Scientist: The target is a PTS EIIA type-2 domain-containing protein.

Target sequence: MLNRNYIFTDISVSKSEKNLALDKIAELLAGPMNLSKDELLDGLLKREKEGTTGFTDGLAIPHATLQSLADPKVGVVTFDTPIEWDSLDGKGVRTAFVLLTPDNSKNNIHLKMLSQLSRNLMKEDFVKQIQDNLSNGDNLFKIVSSVVNNE

Starting minibinder sequence: SMTFAERKKKQALRLWFLLNVARDFAKGQPVNPEATKGVVKDVQEMFESVRPYASDETRAAFDEVIRMLQ

Predicted complex (target, then binder):
């Protein structure tokens, strides 16, 4: 679900705007995930138009259902500056948890992953671990893998 | 620093948001209703502990999403 190649840290965006950040996310993740950048970007933007994916504590959860995706995938992208994302607490986004699901998931493994991730996102210690490792992709991989790749 | 009540109100908003992510992934893809029920039940149970501290608007919005998923 999460691979080390789906983690990118300290990413620069030309302006602190969420649509440019989503474009950069799609640019970075499409190759490693074997996706079309256009499909990935269109999915993320379509969902964003329905309402912000900006969460709290410098986090965003951009997500999409993608036709060409075979299995659920998780990406992590951190930014070198806060990105304006209209988040719930008004804070700029430094970390995007990118959640991608197939059109037709037969075993609902993505829902089990989402439940585990949601439980951990409610924990202040987990959020602090993310915030403390914005430049450390190896550590981010360990922290997030323990949540999303566990049964 | 936030008060106990302010932290609980924030947690109510966070749970509403996470429920909406679950709704987005369940939309048009009800392959296993029991697995969907599991995620919704988990988020709903966490919400009950913070419900008294949520705004009326947040409670109504959360309950609306629950109704859509049932």
């Amino acid at each position: 679900m999460l691979n080390r190649n789906y983690i990118f840290t300290d990413i620069s965006v030309s302006k602190s705007e969420k649509n440019l950040a989503l474009d950069k996310i799609a640019e970075l993740l499409a190759g490693p995930m074997n996706l079309s950048k256009d499909e990935l970007l269109d999915g993320l933007l379509k969902r964003e138009k329905e309402g912000t994916t900006g969460f709290t504590d410098g986090l965003a959860i951009p997500h999409a259902t993608l036709q060409s995706l075979a299995d659920p995938k998780v990406g992590v992208v951190t930014f070198d500056t806060p990105i304006e994302w209209d988040s719930l607490d008004g804070k700029g986004v430094r970390t995007a948890f990118v959640l991608l699901t197939p059109d037709n998931s037969k075993n609902n493994i993505h829902l089990k992953m989402l439940s585990q991730l949601s439980r951990n996102l409610m924990k202040e210690d987990f959020v602090k671990q993310i915030q403390d490792n914005l430049s450390n992709g190896d550590n981010l991989f360990k922290i997030v893998s323990s949540v999303v790749n566990n049964e | 620093s936030m008060t106990f009540a302010e932290r609980k109100k924030k947690q109510a908003l966070r749970l509403w948001f996470l429920l909406n992510v679950a709704r987005d992934f369940a939309k048009g893809q009800p392959v296993n209703p029991e697995a969907t029920k599991g995620v919704v039940k988990d988020v709903q149970e966490m919400f009950e502990s913070v419900r008294p501290y949520a705004s009326d608007e947040t409670r109504a919005a959360f309950d609306e999403v629950i109704r859509m998923l049932q």

Colleague: Every structure and every effect on binding here is a computational prediction, not a measurement.

Scientist: My claim for the first round is that the binder's V31→I swap improves it. Agree or disagree?

Colleague: Disagree; predicted binding is about equal. In this binder loop, valine rests against the target's K106, while the slightly larger isoleucine meets its L111 instead. That looks like an even trade, and the starting design remains the incumbent.

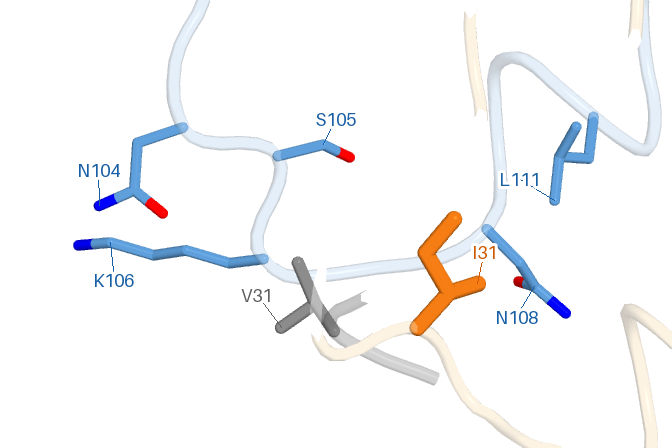
The binder's V31→I swap, with the old side chain gray, the new one orange, and target residues including K106 and L111 blue. The close-ups each come from a single predicted structure, whose polar contacts are dashed; a bond that most other predictions lack is treated as absent in the text.

Scientist: Does Q29→L favour binding or disfavour it?

Colleague: It favours predicted binding and gives us a new incumbent. This loop position gives up hydrogen bonds to the backbone of target P102 and D103 and settles against N104. Elsewhere, binder L13 reaches target L88, and binder R14 gains a salt bridge with target E124, so the benefit may come from a wider adjustment.

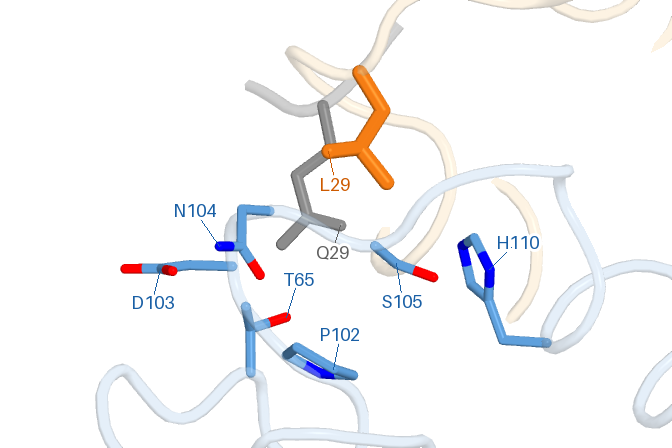
Q29→L beside target residues P102, D103 and N104.

Scientist: Could L15→V boost affinity for the target?

Colleague: No, it is predicted to reduce binding sharply, so L15 stays. Either side chain touches target M122 from the binder's first helix, but the contacts that binder L13 and R14 just gained disappear. Valine is shorter and less comfortable in a helix, which may change how this stretch sits.

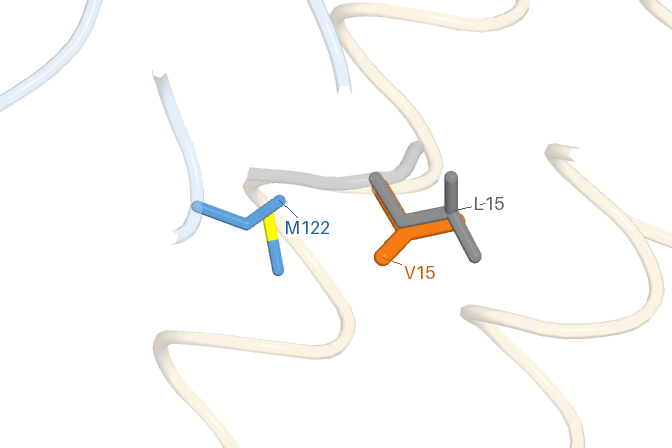
L15→V beside target M122.

Scientist: I claim V43→F makes a better binder than the incumbent. Do you agree?

Colleague: Agreed, it is predicted to bind better, and it becomes the incumbent. Valine in the binder's second helix has no lasting contact with the target, whereas phenylalanine reaches target S115 and S118. Binder D42 also settles against that S115. The ring probably fills space that valine leaves empty.

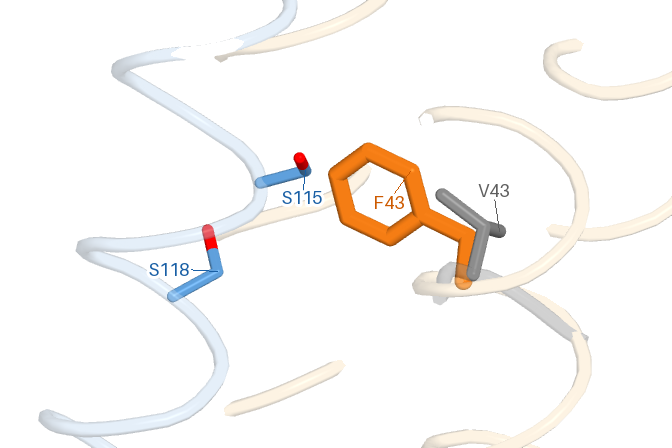
V43→F with target S115 and S118.

Scientist: Is E45→K/L69→P favourable or unfavourable?

Colleague: Strongly unfavourable in the prediction, so neither is kept. Reversing the charge at binder position 45, in the second helix, removes a salt bridge with target R119. Proline loses binder L69's faint contact with target L111 and may disturb the end of the third helix. This round cannot divide the blame between them.

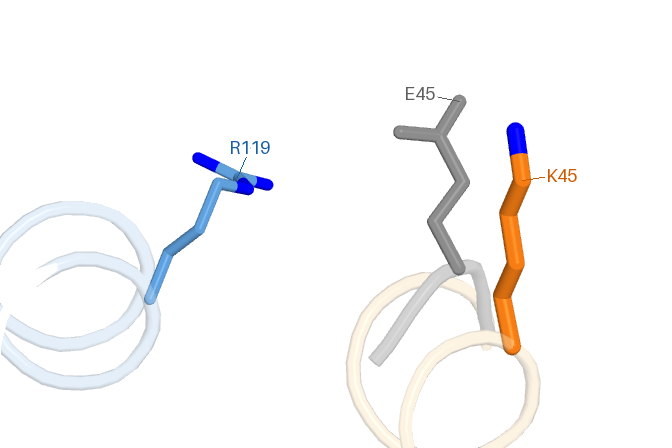
E45→K beside target R119.

Scientist: Might K10→Q strengthen binding?

Colleague: No, predicted binding stays level, and K10 remains. Neutral glutamine loses the salt bridge from the first helix to target D57. Meanwhile, binder R7 replaces R14 as the partner of target E124, and binder Q11 and L18 meet target M122. Those shifts may offset the loss.

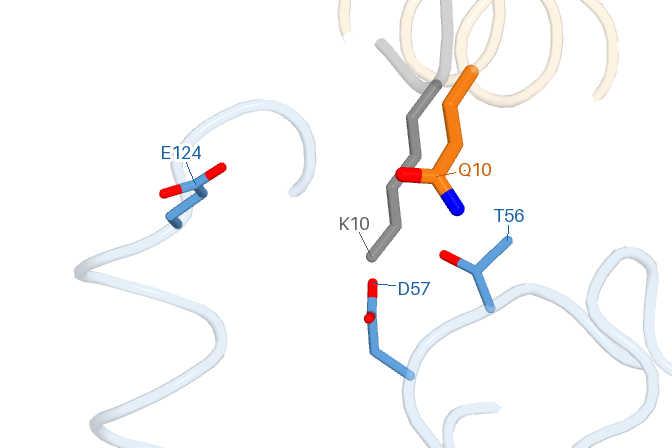
K10→Q with target T56, D57 and E124.

Scientist: Suppose I say A22→T beats the incumbent. Agree or disagree?

Colleague: Disagree; the two are predicted to be about equal. Alanine in the first helix only grazes target L111 and L114, while threonine sits more firmly against L114. The closer contact brings no evident advantage, so A22 stays.

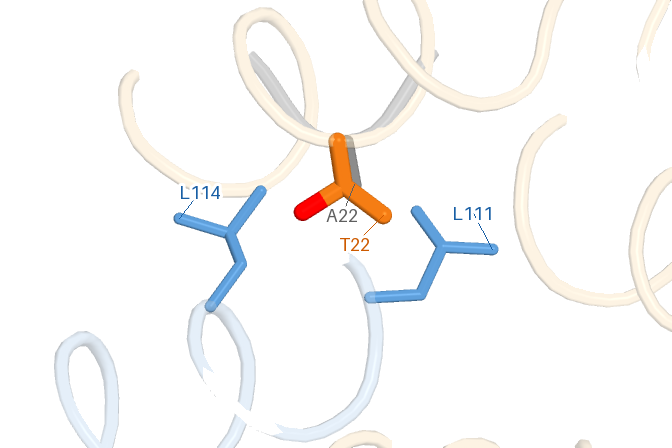
A22→T near target L111 and L114.

Scientist: Does F25→M/L29→Q help binding or hinder it?

Colleague: It helps predicted binding, and both swaps enter the incumbent. At binder position 25, in the first helix, flexible methionine keeps the contact and backbone hydrogen bond with target H110, but trades H63, L99 and T101 for L114. The restored loop glutamine hydrogen-bonds to the backbone of target P102, D103 and S105, and binder P30 engages target N104 and N108. Leucine is the better residue at 29 in the earlier comparison, so the preference there may depend on its neighbours. Neither swap can take the credit alone.

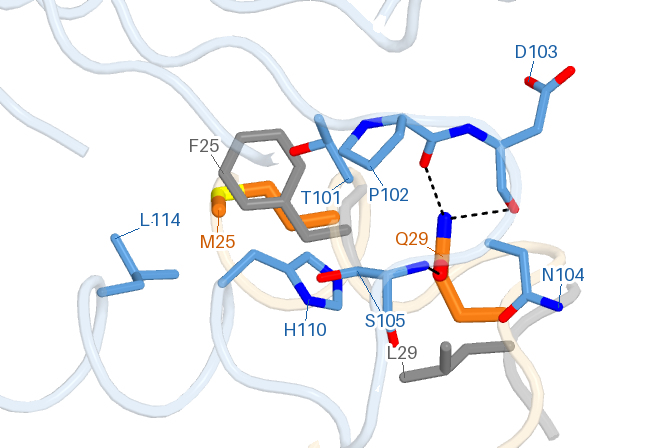
F25→M/L29→Q with target residues including P102, D103, S105, H110 and L114.

Scientist: Could A26→G raise affinity?

Colleague: No, it is expected to lower it, so A26 is retained. Alanine's methyl group lies against target L111, while glycine merely brushes target H110. The binder's adjoining loop also loses hydrogen bonds to target D103 and N108. Glycine may both remove a useful hydrophobic contact and loosen the end of the first helix.

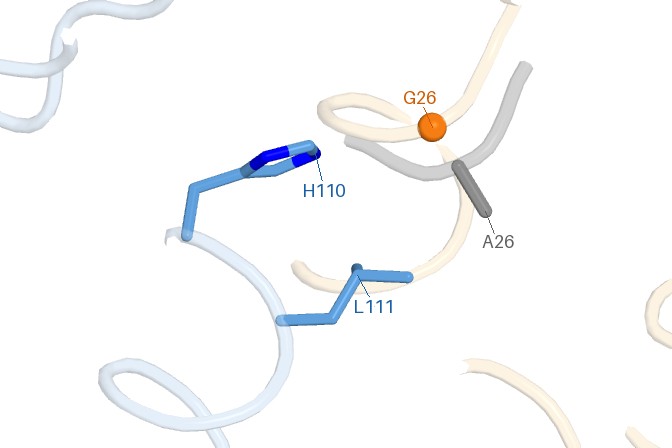
A26→G near target H110 and L111.

Scientist: My claim is that P30→E improves on the incumbent. Agree?

Colleague: Disagree; computed binding is much the same, and P30 stays. Glutamate loses proline's contact with target N104 but keeps the loop's backbone hydrogen bond to target N108. That bond needs no particular side chain, which may explain the tolerance.

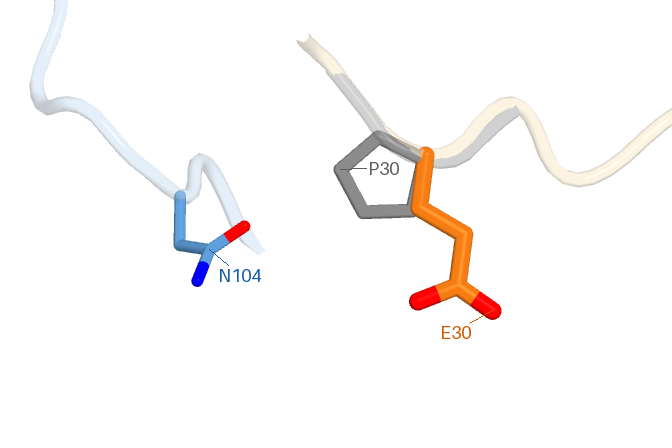
P30→E beside target N104.

Scientist: Does L13→F/L18→R favour binding or disfavour it?

Colleague: It heavily disfavours predicted binding, and both first-helix leucines stay. Phenylalanine at 13 still touches target L88. Arginine at 18 keeps target S118 and M122 but loses F55 and L121, and binder L15 parts from target M122. Putting a charge into that largely hydrophobic patch is a plausible cause, though neither swap is tested alone.

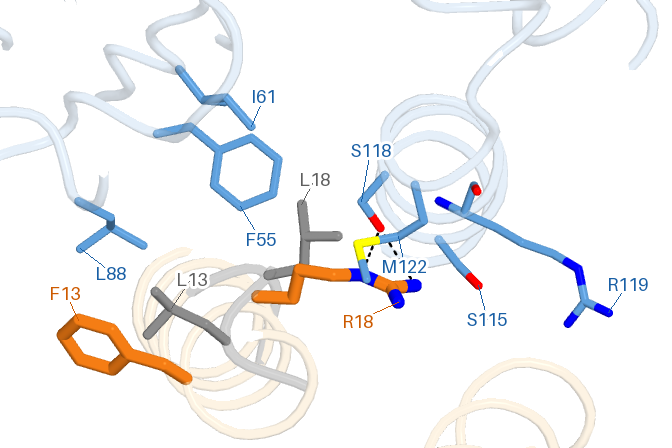
L13→F/L18→R with target residues including F55, L88, S118 and M122.

Scientist: Could M25→W boost binding?

Colleague: No, predicted binding falls, so methionine stays. Tryptophan keeps target H110 and L114 and also reaches L99, L100, T101 and M113. However, binder D24 no longer rests against target H63, nor binder Q29 against target H110. The bulky ring may win its extra contacts by displacing its neighbours.

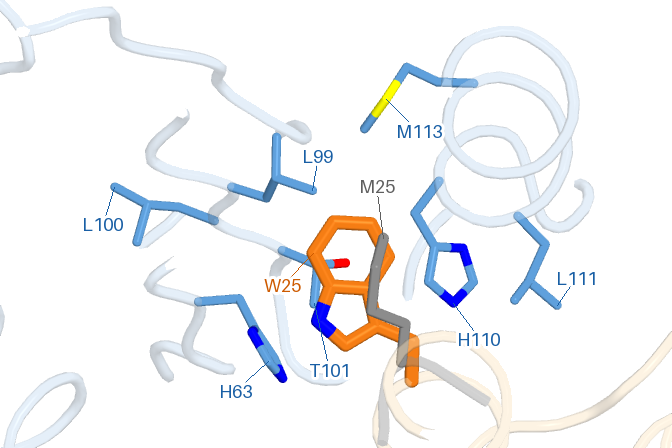
M25→W among target residues including H63, L99, T101, H110 and M113.

Scientist: I propose that D42→E makes a better binder. Agree or disagree?

Colleague: Disagree; it is predicted to bind worse, and D42 is kept. From the second helix, aspartate hydrogen-bonds to target S115 and lies against R119. Glutamate forms a salt bridge with that arginine but loses the hydrogen bond. Since the charge is unchanged, the shorter reach seems to suit this spot.

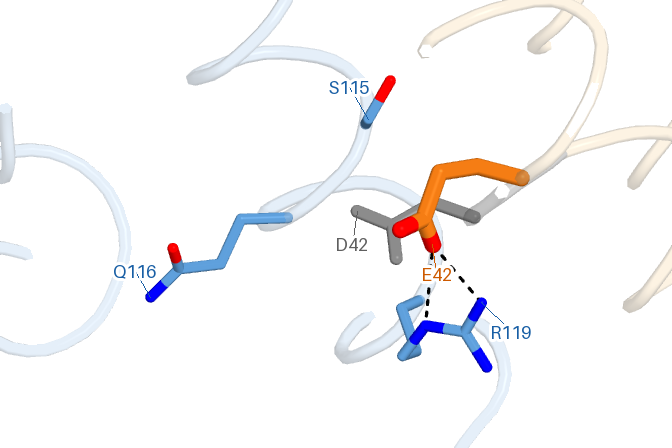
D42→E with target S115, Q116 and R119.

Scientist: Which way does F43→Y/L69→Y move binding?

Colleague: Far downward in the prediction, so the incumbent stands. Tyrosine at 43 keeps the ring's contacts and adds hydrogen bonds to target S118 and the backbone of target L114. Tyrosine at 69 loses the light touch on target L111. Burying a hydroxyl may cost more than its bonds repay, or the change at 69 may upset the binder's fold; the pair leaves that open.

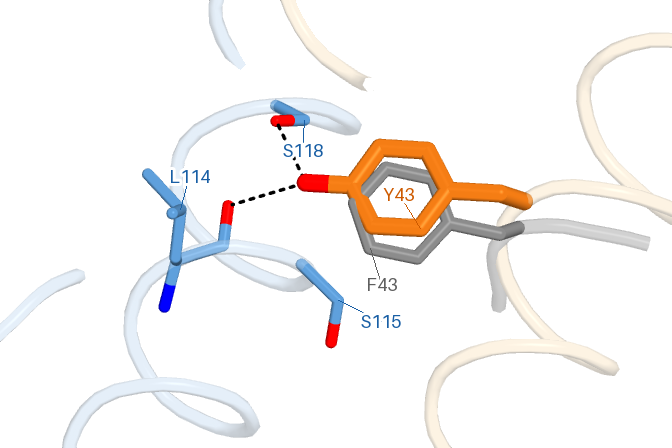
F43→Y with target L114, S115 and S118.

Scientist: Could L69→V on its own increase affinity?

Colleague: No, modelled binding weakens, so L69 stays. Leucine only skims target L111, and valine has no consistent target contact, which hardly explains the result. The binder's loop also loses hydrogen bonds to target D103 and N108. Perhaps leucine supports the binder's own fold, which would fit the paired proline and tyrosine swaps too.

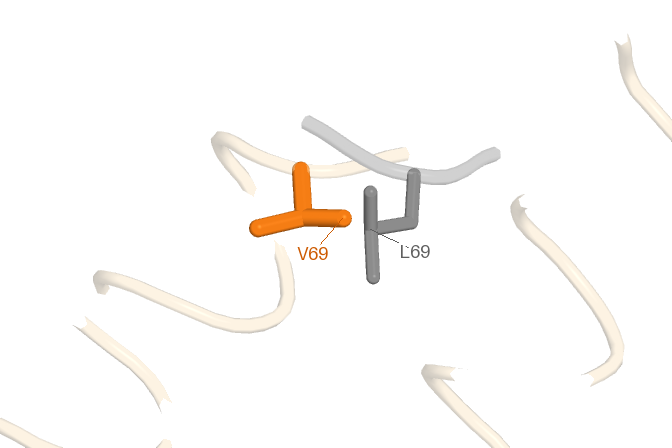
L69→V, with the old binder laid onto the new pose and no target residue close enough to draw.

Scientist: I claim F17→I outperforms the incumbent. Do you agree?

Colleague: Disagree; predicted binding is about equal, and F17 remains. From the first helix, phenylalanine spreads across target T53, G54, F55, I61 and L88. Isoleucine keeps only F55, while binder L13 picks up target T56. The contacts don't explain why so much can be shed at so little cost.

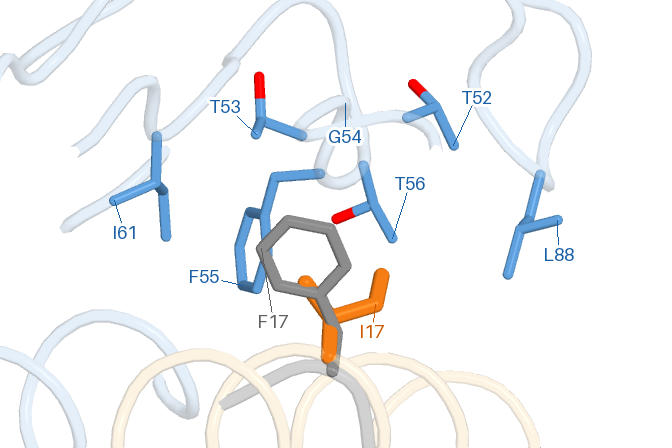
F17→I among target residues including T53, G54, F55, I61 and L88.

Scientist: Does D24→L work for binding or against it?

Colleague: Against it, according to the prediction, so D24 stays. This first-helix aspartate makes a salt bridge with target R47 and a hydrogen bond to target H63, though it sits near the like charge of target E50. Leucine simply leans on R47. Losing the polar bonds apparently outweighs any relief from repulsion.

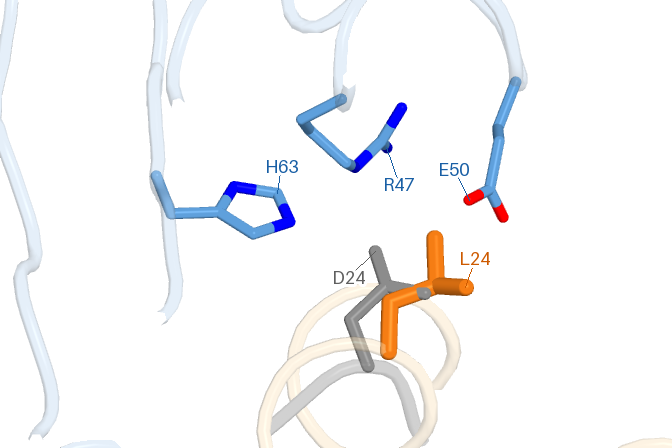
D24→L with target R47, E50 and H63.

Scientist: Could Q11→Y tighten binding?

Colleague: No, binding is expected to stay level, and Q11 is retained. Glutamine in the first helix has only a glancing contact with target M122. Tyrosine lies against target E124 and hydrogen-bonds to it, but that bond may do little more than replace one with water.

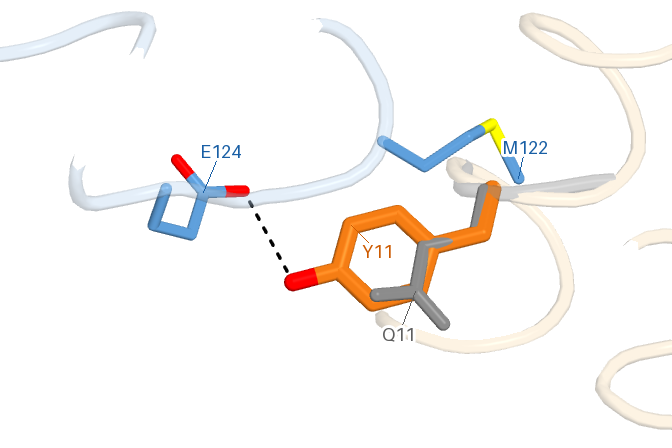
Q11→Y near target M122 and E124.

Scientist: Which design comes out best overall?

Colleague: The incumbent from the F25→M/L29→Q round, which is predicted to bind far better than the start. Because position 29 returns to glutamine, its net changes are F25→M/V43→F, and its interface is modelled with confidence.

Best sequence: SMTFAERKKKQALRLWFLLNVARDMAKGQPVNPEATKGVVKDFQEMFESVRPYASDETRAAFDEVIRMLQ

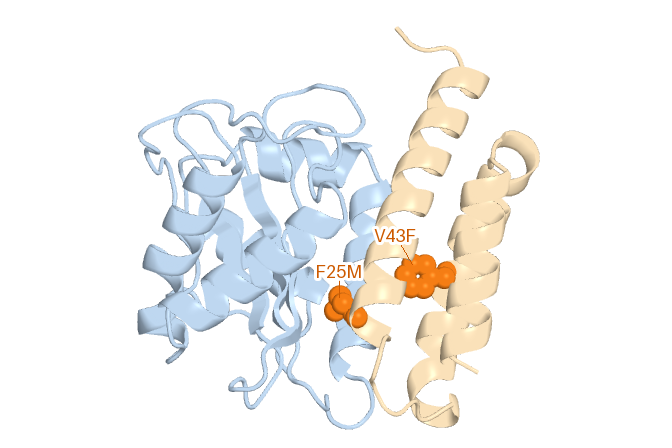
The whole final complex, with the target pale blue, the binder pale orange, and the side chains changed by F25→M/V43→F as orange spheres.

Scientist: So what does this target want from a binder?

Colleague: The predictions favour a hydrophobic face on the binder's first helix: leucines at 15 and 18 against target M122 and its surroundings, alanine at 26 against target L111, and methionine at 25 against target H110 and L114, paired with a loop glutamine at 29 that bonds to the target's backbone. Charged residues flank that face, with binder R14 meeting target D57 and E124, and binder D24 meeting target R47 and H63. On the second helix, they favour a short aspartate at 42 and phenylalanine at 43, together facing target S115, S118 and R119.

Binder positions 10, 11, 17, 22, 30 and 31 tolerate the swaps tried without gaining from them. The predictions argue against shortening binder L15, A26 or L69, putting tryptophan at 25, lengthening D42, or making D24 hydrophobic. Arginine at 18, tyrosine at 43 and lysine at 45 also deserve caution, though the evidence against them comes only from paired swaps.